Student: One valine stands out on this target, the ferrous iron transporter FeoA-like domain-containing protein: it sits in a loop, right beside a lysine. What does the starting antibody do there?
Target sequence: MEQSILSELAVKGDCKVLKIAGDRAIKKRLLEMGFVKGTEIYVEKVAPLGDPMELVLKGYHLSLRRDEAKHVFIEKL
Starting design, VH then VL: VH: QVQLVQSGAEVKKPGASVKVSCKASGYTSTVHIINWVRQAPGQGLEWMGWIFPKLGLTNYAQKVQGRVTMTADTSTSTAYMDLRSLRSDDTAVYYCARNELDEDSYILISMHVWGQGTTVTVSS VL: DIVMTQTPLSLSVTPGQPASISCKSSQSLVNRFGENYLYWYLQKPGQPPQLLIYEASNRASGVPDRFSGSGSGTDFTLKISRVEAEDVGIYYCMQDSPTEATFGQGTKVEIK

This is the structural model for those sequences.
């Protein structure tokens, strides 16, 4: 199984969340956004300037900056 | 302290469906995840999946994929597990179990709080 | 999926004696931070399971210090330094990797 960081996942890439790193405030925010272990994520696109990333978590869309996404550890699918 | 109270026992025929409820009370964090685990008579524990009610996210075990639907009503703090096309080997005690957030490290601890269990019997 | 294998499946212990339960996974459970997706639960007779150990070695709140977990990767051990009458029941290891959670077969601990 291939472990990586969400901020490095290519457009059209799929993954599952392994864990969240970072300080308490970052962990709280990411967990509340649905980045819990086992969540499937699809990278739909990246904004024209290369940031933020536009993600699909099963059931909804969200934007996430790469400096936040670097705290999301993933298993590529 | 968080408590989970489940619906009562069910007797069903093969081919029917069952819907088990799990009501949470007490303190809950904004990250509230409910697992479903079953235990056939004299057998071990089998994880069925989890739901994150606030966001509607689910993760189902492959063995029950296609037959299970997990839903929730956030206004009543109640999670539901609906199992369809019942077979005799679905006879089990069904538990709900909540993950617990450790406030210091912000780590989710899997299946820390458990409901009392709901017996489902499938017989002709 | 990841298969969890417990040994022994049954254990008869004199009160005050130590007990040791082995759990082996078919795949490594350690992440790149050294954290293991491994839990231990006790199911006392007629009760739902209760958490003893999370992430291989951390005792859950309220669990007596006679319970300890160790191991990493594929090999894990639960030890009870002095078994008491209230410790009877079935012990399960569980892995909760991102794909699916799976339990071991269980180890029944009895007082002889």
């Amino acid at each position: 199984m291939e472990q990586s960081i969400l901020s490095e996942l290519a457009v059209k890439g799929d993954c599952k969340v392994l864990k969240i790193a970072g300080d308490r405030a970052i962990k709280k925010r990411l967990l509340e956004m649905g980045f819990v272990k086992g969540t499937e994520i699809y990278v739909e696109k990246v904004a024209p300037l290369g940031d933020p990333m536009e993600l699909v978590l099963k059931g909804y869309h969200l934007s996430l900056r790469r400096d936040e996404a670097k705290h999301v550890f993933i298993e590529k699918l | 302290q968080v408590q989970l109270v489940q619906s009562g026992a069910e007797v069903k025929k093969p081919g029917a469906s069952v819907k088990v409820s799990c009501k949470a009370s007490g303190y809950t964090s904004t990250v509230h995840i409910i697992n479903w685990v079953r235990q056939a008579p004299g057998q071990g524990l089998e994880w069925m999946g989890w739901i994150f009610p606030k966001l509607g996210l689910t993760n189902y075990a492959q063995k029950v994929q296609g037959r299970v639907t997990m839903t929730a009503d956030t206004s009543t703090s109640t999670a539901y597990m609906d199992l369809r096309s019942l077979r005799s080997d679905d006879t089990a005690v069904y538990y709900c179990a909540r993950n617990e957030l450790d406030e210091d490290s912000y780590i989710l601890i899997s299946m820390h709080v458990w409901g009392q269990g709901t017996t489902v019997t499938v017989s002709s | 999926d990841i298969v969890m294998t417990q040994t022994p499946l049954s254990l008869s212990v004199t009160p005050g004696q130590p007990a040791s339960i082995s759990c082996k996974s078919s795949q490594s459970l350690v992440n790149r931070f050294g954290e293991n997706y491994l839990y231990w639960y006790l199911q006392k007779p007629g009760q739902p399971p209760q958490l003893l150990i999370y992430e291989a070695s951390n005792r859950a709140s309220g669990v007596p210090d006679r319970f300890s977990g160790s191991g990493s990767g594929t090999d894990f051990t639960l030890k009870i330094s002095r078994v008491e009458a209230e410790d009877v029941g079935i012990y399960y290891c569980m892995q909760d990797s991102p794909t699916e959670a799976t339990f071991g077969q269980g180890t029944k601990v009895e007082i002889k």

Tutor: That is target V36. VH I33, W50 and F52 cover it with greasy side chains, while VL D96 forms a salt bridge with its neighbor, target K37. Residues are numbered straight along each chain. Every shape and every effect on binding here is computed, the latter judged from how a structure prediction model rated the interface; nothing was measured. The parent sequence is the best design so far, and only a mutant predicted to beat it takes its place.

Student: Take VH F52I + VH L57V, both in CDR-H2. F52 packs against target G34 and V36, and L57 against target G34 and L57. Would this mutant be expected to raise or lower binding?

Tutor: Lower it, most likely, and by a lot. The model finds no dependable pose, so there are no new contacts to read. Both mutations trim greasy bulk, which may leave this patch poorly filled, but the pair can't be split. The parent sequence stays.

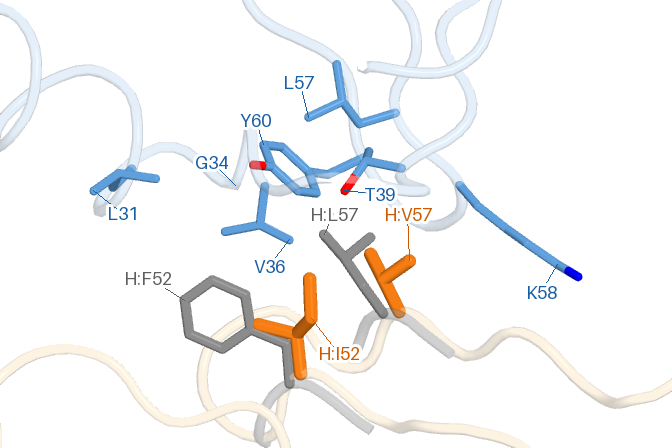
VH F52I and L57V laid onto the earlier design's pose, near target G34, V36 and L57; old side chains gray, new ones orange, target residues blue. Here and below, any dashes link polar atoms that lie close in one sampled model; the description keeps to bonds found in a majority of the models.

Student: Next, VH L57R + VL T99P. L57 has the contacts just described; T99, in CDR-L3, only grazes target K16 and E75. Is this mutant predicted to improve or spoil binding?

Tutor: The prediction is that it spoils it badly. Again no trustworthy pose emerges. A charged arginine is probably a poor stand-in for leucine on an apolar contact, though the proline may share the blame. The parent sequence stays.

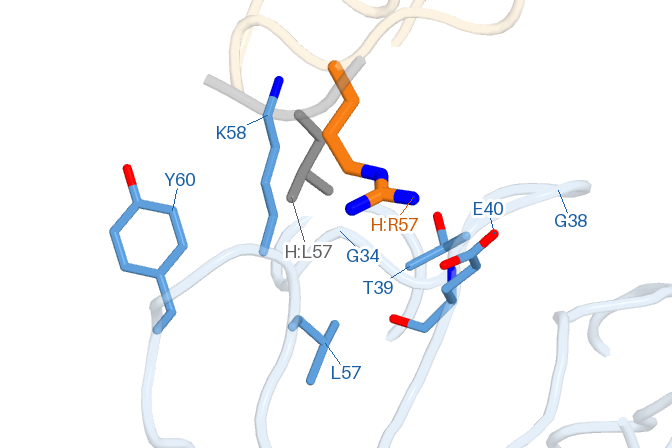
VH L57R, with target G34, L57 and K58 among the residues drawn.

Student: What about VH F52Y + VL N31T? F52 lies on target G34 and V36, and N31, in CDR-L1, has slight contact with target Q3 and K19. Is the interaction likely to be reinforced?

Tutor: Yes, by a large margin in the predictions, so this mutant becomes the parent sequence. Y52 still packs on target G34 and V36, and its side chain now hydrogen-bonds to the backbone of target L31. T31 packs on target L18. Nearby, the VL R32 backbone gains a hydrogen bond to target Q3. Tyrosine plausibly helps by keeping the ring and adding a hydroxyl, but the two mutations weren't separated.

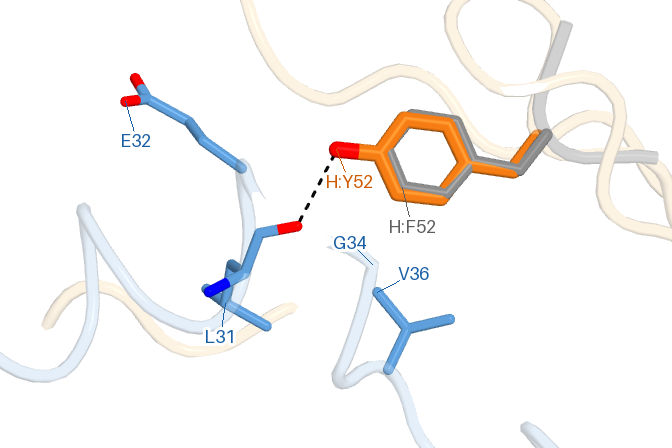
VH F52Y, with target L31, E32, G34 and V36.

Student: Now VH I33W + VL E35Y. I33, in CDR-H1, packs on target V36; E35, in CDR-L1, packs on target K19 and forms a salt bridge with it. If this mutant were made, would it be expected to lose its grip?

Tutor: Yes, the grip is predicted to loosen greatly, with no reliable pose. One likely cost is the negative charge that faced target K19, since tyrosine can't replace it. The larger tryptophan could matter too. The parent sequence stays.

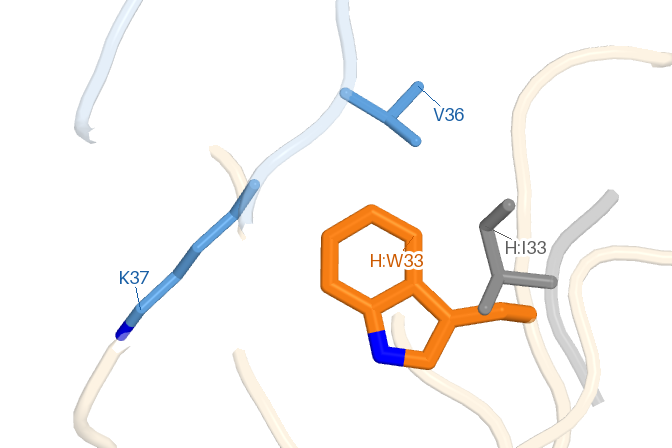
VH I33W, with target V36 and K37.

Student: True or false: with VH L57W + VH L108G, the antibody is predicted to bind less well than the parent sequence? L57 now packs on target G34 and K58, and L108, in CDR-H3, packs on target V36.

Tutor: True, by prediction; it binds less well, a plain loss rather than a collapse. W57 spreads over target G34, T39, L57 and K58, and VH D104 gains a salt bridge with target R24. But G108 makes no steady contact, VH V31 comes off target L31 and E32, and Y52 off G34. Glycine has no side chain to cover V36, which may outweigh what was gained. The parent sequence stays.

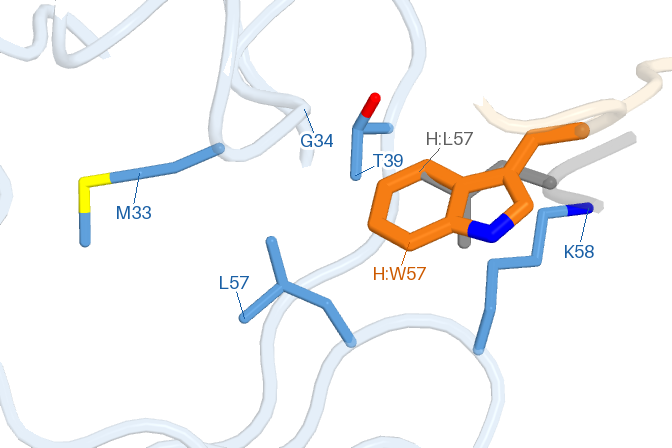
VH L57W, with target M33, G34, T39, L57 and K58.

Student: Is VL F33N + VL P98A predicted to weaken binding? F33, in CDR-L1, packs on target K19 and F73. P98, in CDR-L3, packs on target K16, V17, L18, K37 and E75.

Tutor: Yes, severely, according to the model, which can't place the mutant with confidence. Both mutations remove apolar surface, and asparagine is polar as well, so poorer greasy contact is a fair guess. The parent sequence stays.

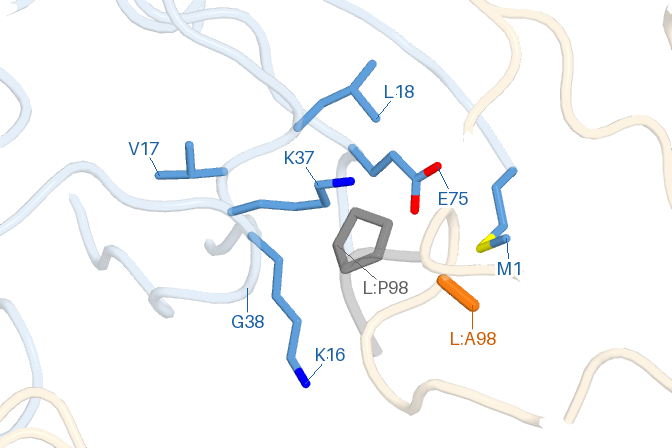
VL P98A laid onto the earlier design's pose, with target K16, V17, L18 and K37 among the residues drawn.

Student: Consider VH L57E + VL T99W. L57 touches target G34 and K58, and T99 brushes target K16. Is predicted binding up or down?

Tutor: Down, most likely, and far down. No usable pose comes back. Glutamate might have been expected to suit target K58, yet any such attraction doesn't rescue this pair. Losing leucine's greasy surface may cost more, though the bulky W99 could also be at fault. The parent sequence stays.

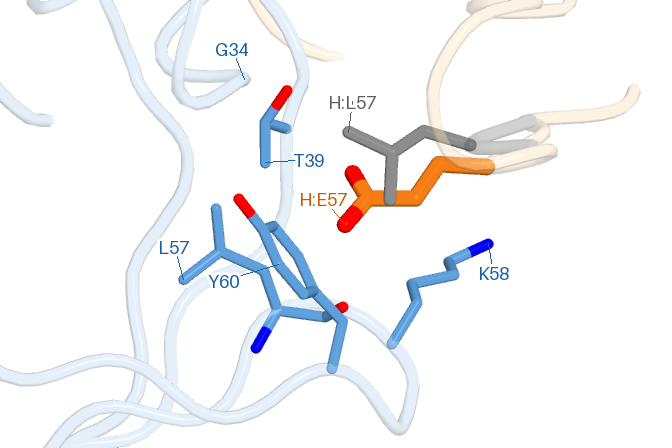
VH L57E laid onto the earlier design's pose, with target G34, L57 and K58 among the residues drawn.

Student: VH Y106W + VL P98L keeps both positions fairly greasy. Y106, in CDR-H3, packs on target R24, K27, K28 and L31; P98 has the contacts given earlier. Is it expected to help or hurt?

Tutor: It tends to hurt, and the predicted drop is large. With no settled pose, contacts can't explain it. Since apolar character is kept, size or shape may be what fails to fit. The parent sequence stays.

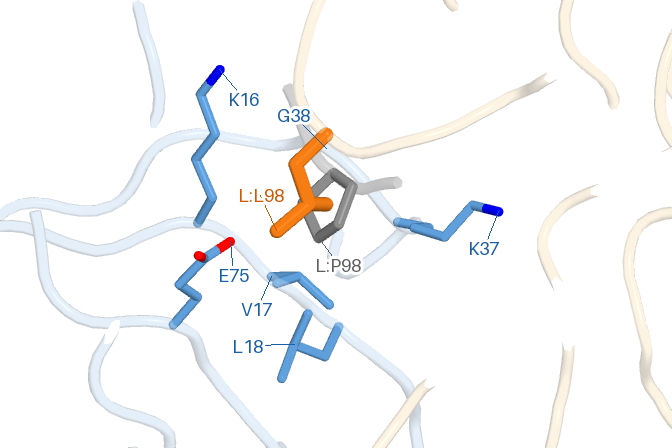
VL P98L, with target K16, V17, L18 and K37 among the residues drawn.

Student: Is the interaction likely to be reinforced by VH V31I + VL V30L? V31, in CDR-H1, packs on target L31 and E32; V30, in CDR-L1, barely meets target Q3.

Tutor: Yes, likely reinforced, and this mutant is the new parent sequence. I31 keeps the same two partners, L30 has no steady contact, and VL F33 now reaches target L18. Isoleucine's extra bulk may fill the spot better, but the contacts explain little of the gain.

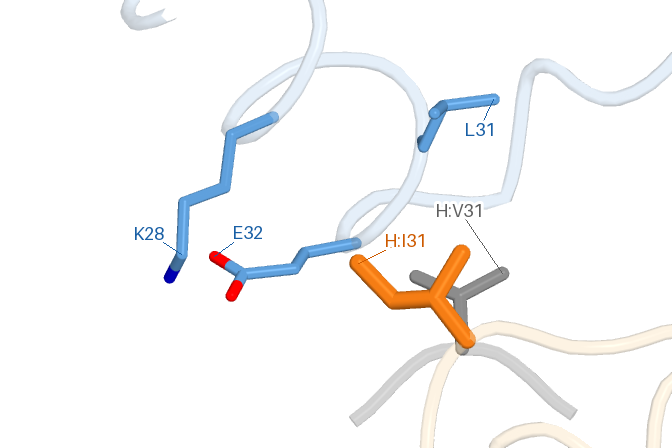
VH V31I, with target K28, L31 and E32.

Student: Suppose we make VH D104E + VL T31N. D104, in CDR-H3, lightly touches target R24, and T31 packs on target L18. Is the grip expected to slip?

Tutor: Yes, it is expected to loosen. E104 touches R24 as lightly as before. N31 leaves L18 for slight contact with target Q3 and K19, and the side chain of VL R32 loses its hydrogen bond to the Q3 backbone. Asparagine is more polar than threonine, so it probably suits a leucine less. The parent sequence stays.

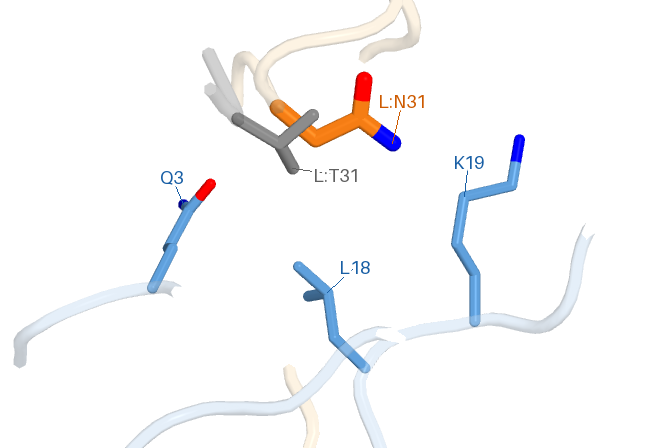
VL T31N, with target Q3, L18 and K19.

Student: True or false: VH S105R + VH Y106F is predicted to bind less well than the parent sequence? The S105 backbone hydrogen-bonds to target K27, and Y106 lies over target R24, K27, K28 and L31.

Tutor: True, in the model's view; predicted binding is worse. Yet R105 keeps the backbone bond and F106 keeps all four partners, so the contacts hardly explain it. One possibility is that arginine adds positive charge where the target is already positive. The parent sequence stays.

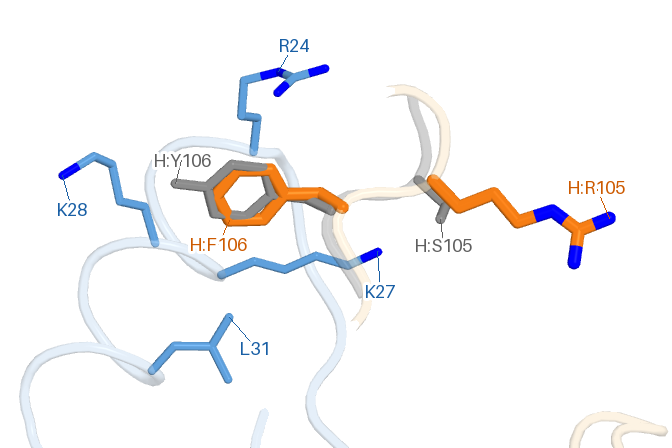
VH S105R and Y106F, with target R24, K27, K28 and L31.

Student: Is VH L55V + VH S105G predicted to weaken binding? L55, in CDR-H2, packs on target M33, and S105 has that backbone bond to target K27.

Tutor: Yes, strongly, by prediction. V55 shifts to target G34, G105 loses the bond to K27, and Y106 comes off target K28. Glycine's flexibility may make the loop harder to hold in place, though L55V could contribute. The parent sequence stays.

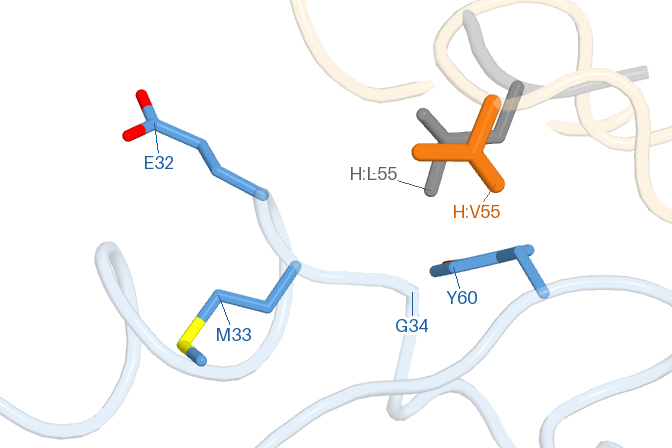
VH L55V, with target E32, M33, G34 and Y60.

Student: On to VL F33L + VL Y37M, both in CDR-L1. F33 now packs on target I5, L18 and F73, and Y37 on target L18 and K37. Is binding predicted to rise or fall?

Tutor: Rise, most likely, so this mutant becomes the parent sequence. L33 packs on target K19, A21 and F73, and M37 on target M1 and L18. The L30 backbone gains a hydrogen bond to target Q3, and VL E55 a salt bridge with target K19. Aliphatic side chains seem to suit this largely apolar strip, though neither mutation was tested alone.

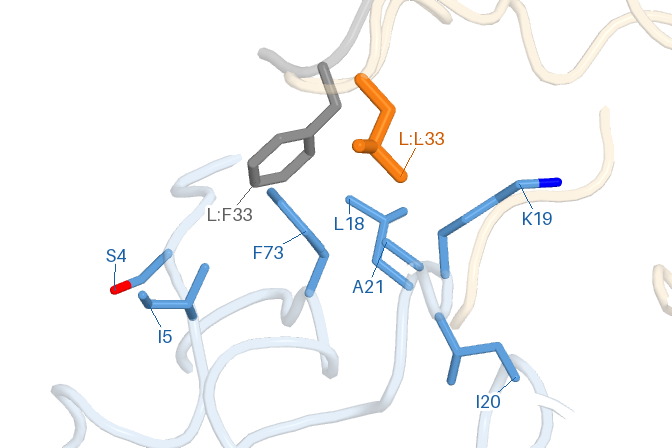
VL F33L, with target I5, L18, K19, A21 and F73 among the residues drawn.

Student: Is VH L57G + VL D96E predicted to improve or spoil things? L57 packs on target G34 and K58. D96, in CDR-L3, holds target K37 by a salt bridge and a backbone hydrogen bond.

Tutor: It is predicted to spoil binding badly. G57 merely grazes K58. E96 keeps the salt bridge but loses the backbone bond, and VH W50 moves from target V36 to K37. The missing leucine side chain is a likely cause, with D96E a possible partner in it. The parent sequence stays.

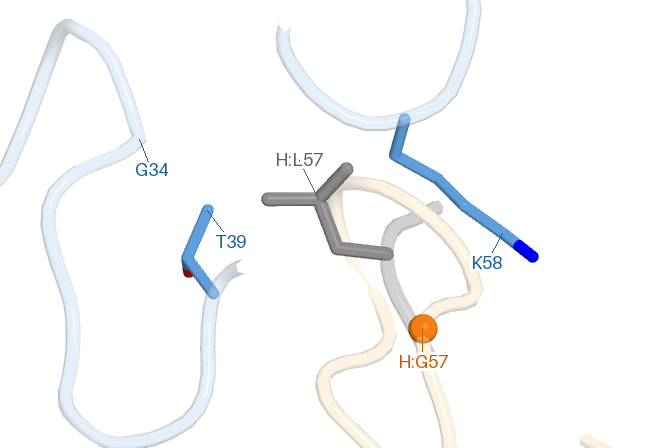
VH L57G, with target G34, T39 and K58.

Student: Would VH S105D + VL P98A be expected to reinforce the interaction? S105 bonds through its backbone to target K27, and P98 now packs on target K16, V17 and L18.

Tutor: No, it is likely undermined, and heavily. D105 keeps its backbone bond, but A98 only skims K16, and VL M37 lets go of target M1 and L18. Alanine is probably too small to cover this strand, though S105D isn't cleared. The parent sequence stays.

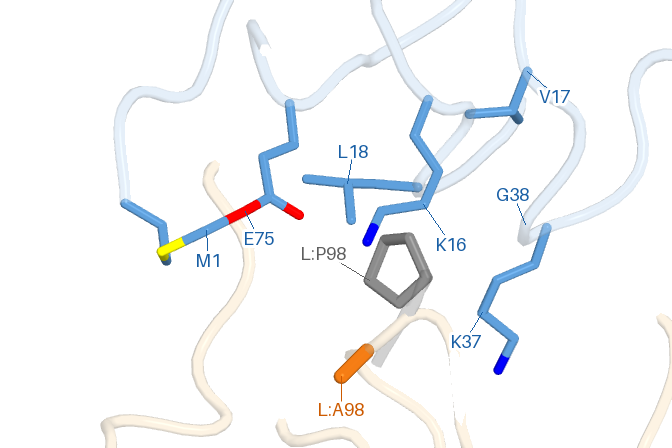
VL P98A, with target M1, K16, V17, L18 and K37 among the residues drawn.

Student: If VL R32H + VL Y39I were made, would the grip be expected to change? R32, in CDR-L1, hydrogen-bonds to target Q3 through both backbone and side chain and packs on target Q3 and F73. Y39 hardly meets target K37.

Tutor: No, it is expected to stay about the same. H32 keeps the backbone bond and the packing on Q3 but loses F73, and I39 has no steady contact. The surviving backbone bond may be why so little changes. With no gain, the parent sequence stays.

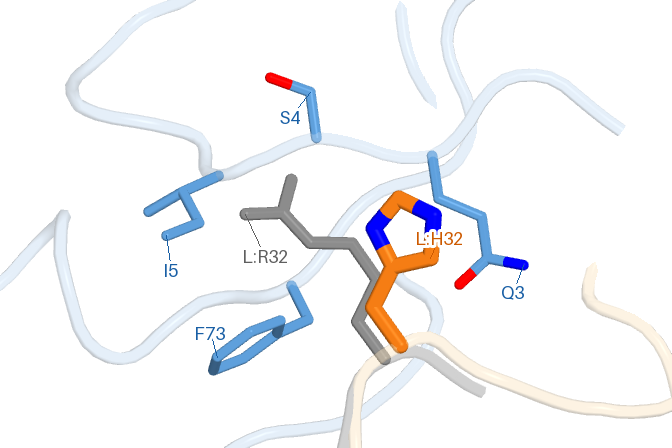
VL R32H, with target Q3, S4, I5 and F73.

Student: True or false: VH Y106R + VL P98E is predicted to bind less well? Y106 still covers target R24, K27, K28 and L31, and P98 target K16, V17 and L18.

Tutor: True, and much less well, by prediction, with no pose to rely on. Arginine among R24, K27 and K28 probably meets repulsion; P98E may add its own harm. The parent sequence stays.

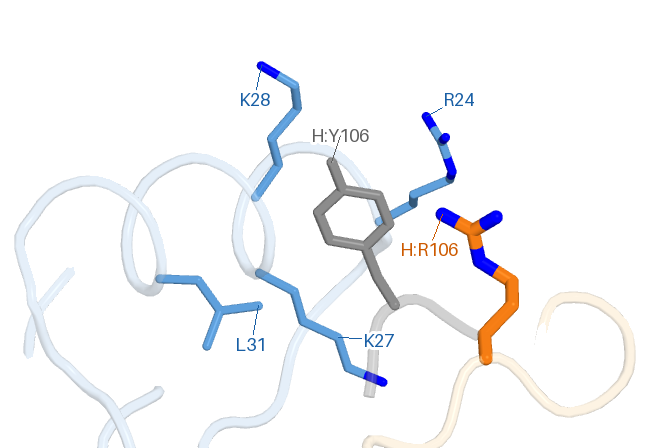
VH Y106R laid onto the earlier design's pose, with target R24, K27, K28 and L31.

Student: So which design comes out on top?

Tutor: The one carrying VH V31I + VH F52Y and VL V30L + VL N31T + VL F33L + VL Y37M, predicted to bind far better than the start.
Final design, VH then VL: VH: QVQLVQSGAEVKKPGASVKVSCKASGYTSTIHIINWVRQAPGQGLEWMGWIYPKLGLTNYAQKVQGRVTMTADTSTSTAYMDLRSLRSDDTAVYYCARNELDEDSYILISMHVWGQGTTVTVSS VL: DIVMTQTPLSLSVTPGQPASISCKSSQSLLTRLGENMLYWYLQKPGQPPQLLIYEASNRASGVPDRFSGSGSGTDFTLKISRVEAEDVGIYYCMQDSPTEATFGQGTKVEIK

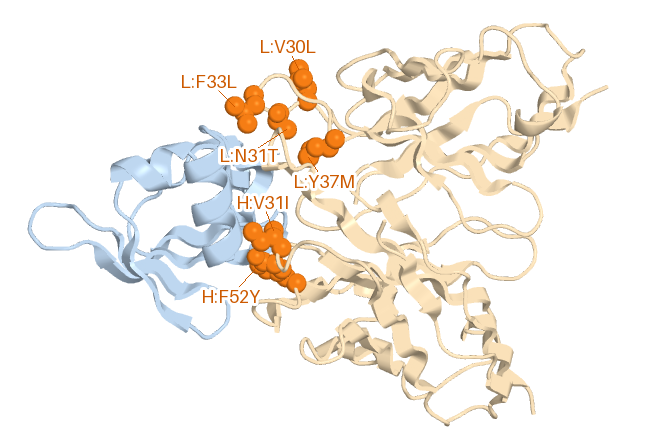
The whole final complex, target pale blue and binder pale orange, with the side chains that differ from the start as orange spheres.

Student: What does this target want from a binder, then?

Tutor: The predictions favor a greasy cover over target V36 and G34, flanked by charge pairing with the lysines. In VH, that means I33 and W50 on V36, a tyrosine at 52, and leucine at 57, where valine, arginine, glutamate, glycine and tryptophan all came in losing pairs. Y106 looks best kept over R24, K27, K28 and L31, since phenylalanine, tryptophan and arginine all went with predicted losses. S105 also looks best left alone.

In VL, P98 belongs on the K16 to L18 strand; alanine, leucine and glutamate each accompanied large predicted drops. Threonine looks better than asparagine at 31 in both directions tried, though always with a partner mutation. Position 33 favors a greasy side chain, leucine above all, and 37 accepts methionine. Acids suit the lysines: E35 and E55 for K19, D96 for K37. Position 32 looks forgiving.

What to avoid is charge or glycine at VH 57, extra positive charge beside R24, K27 and K28, and shrinking the side chains that cover the greasy patches. Because every mutant here paired two mutations, each of these lessons is a lean, not a proof.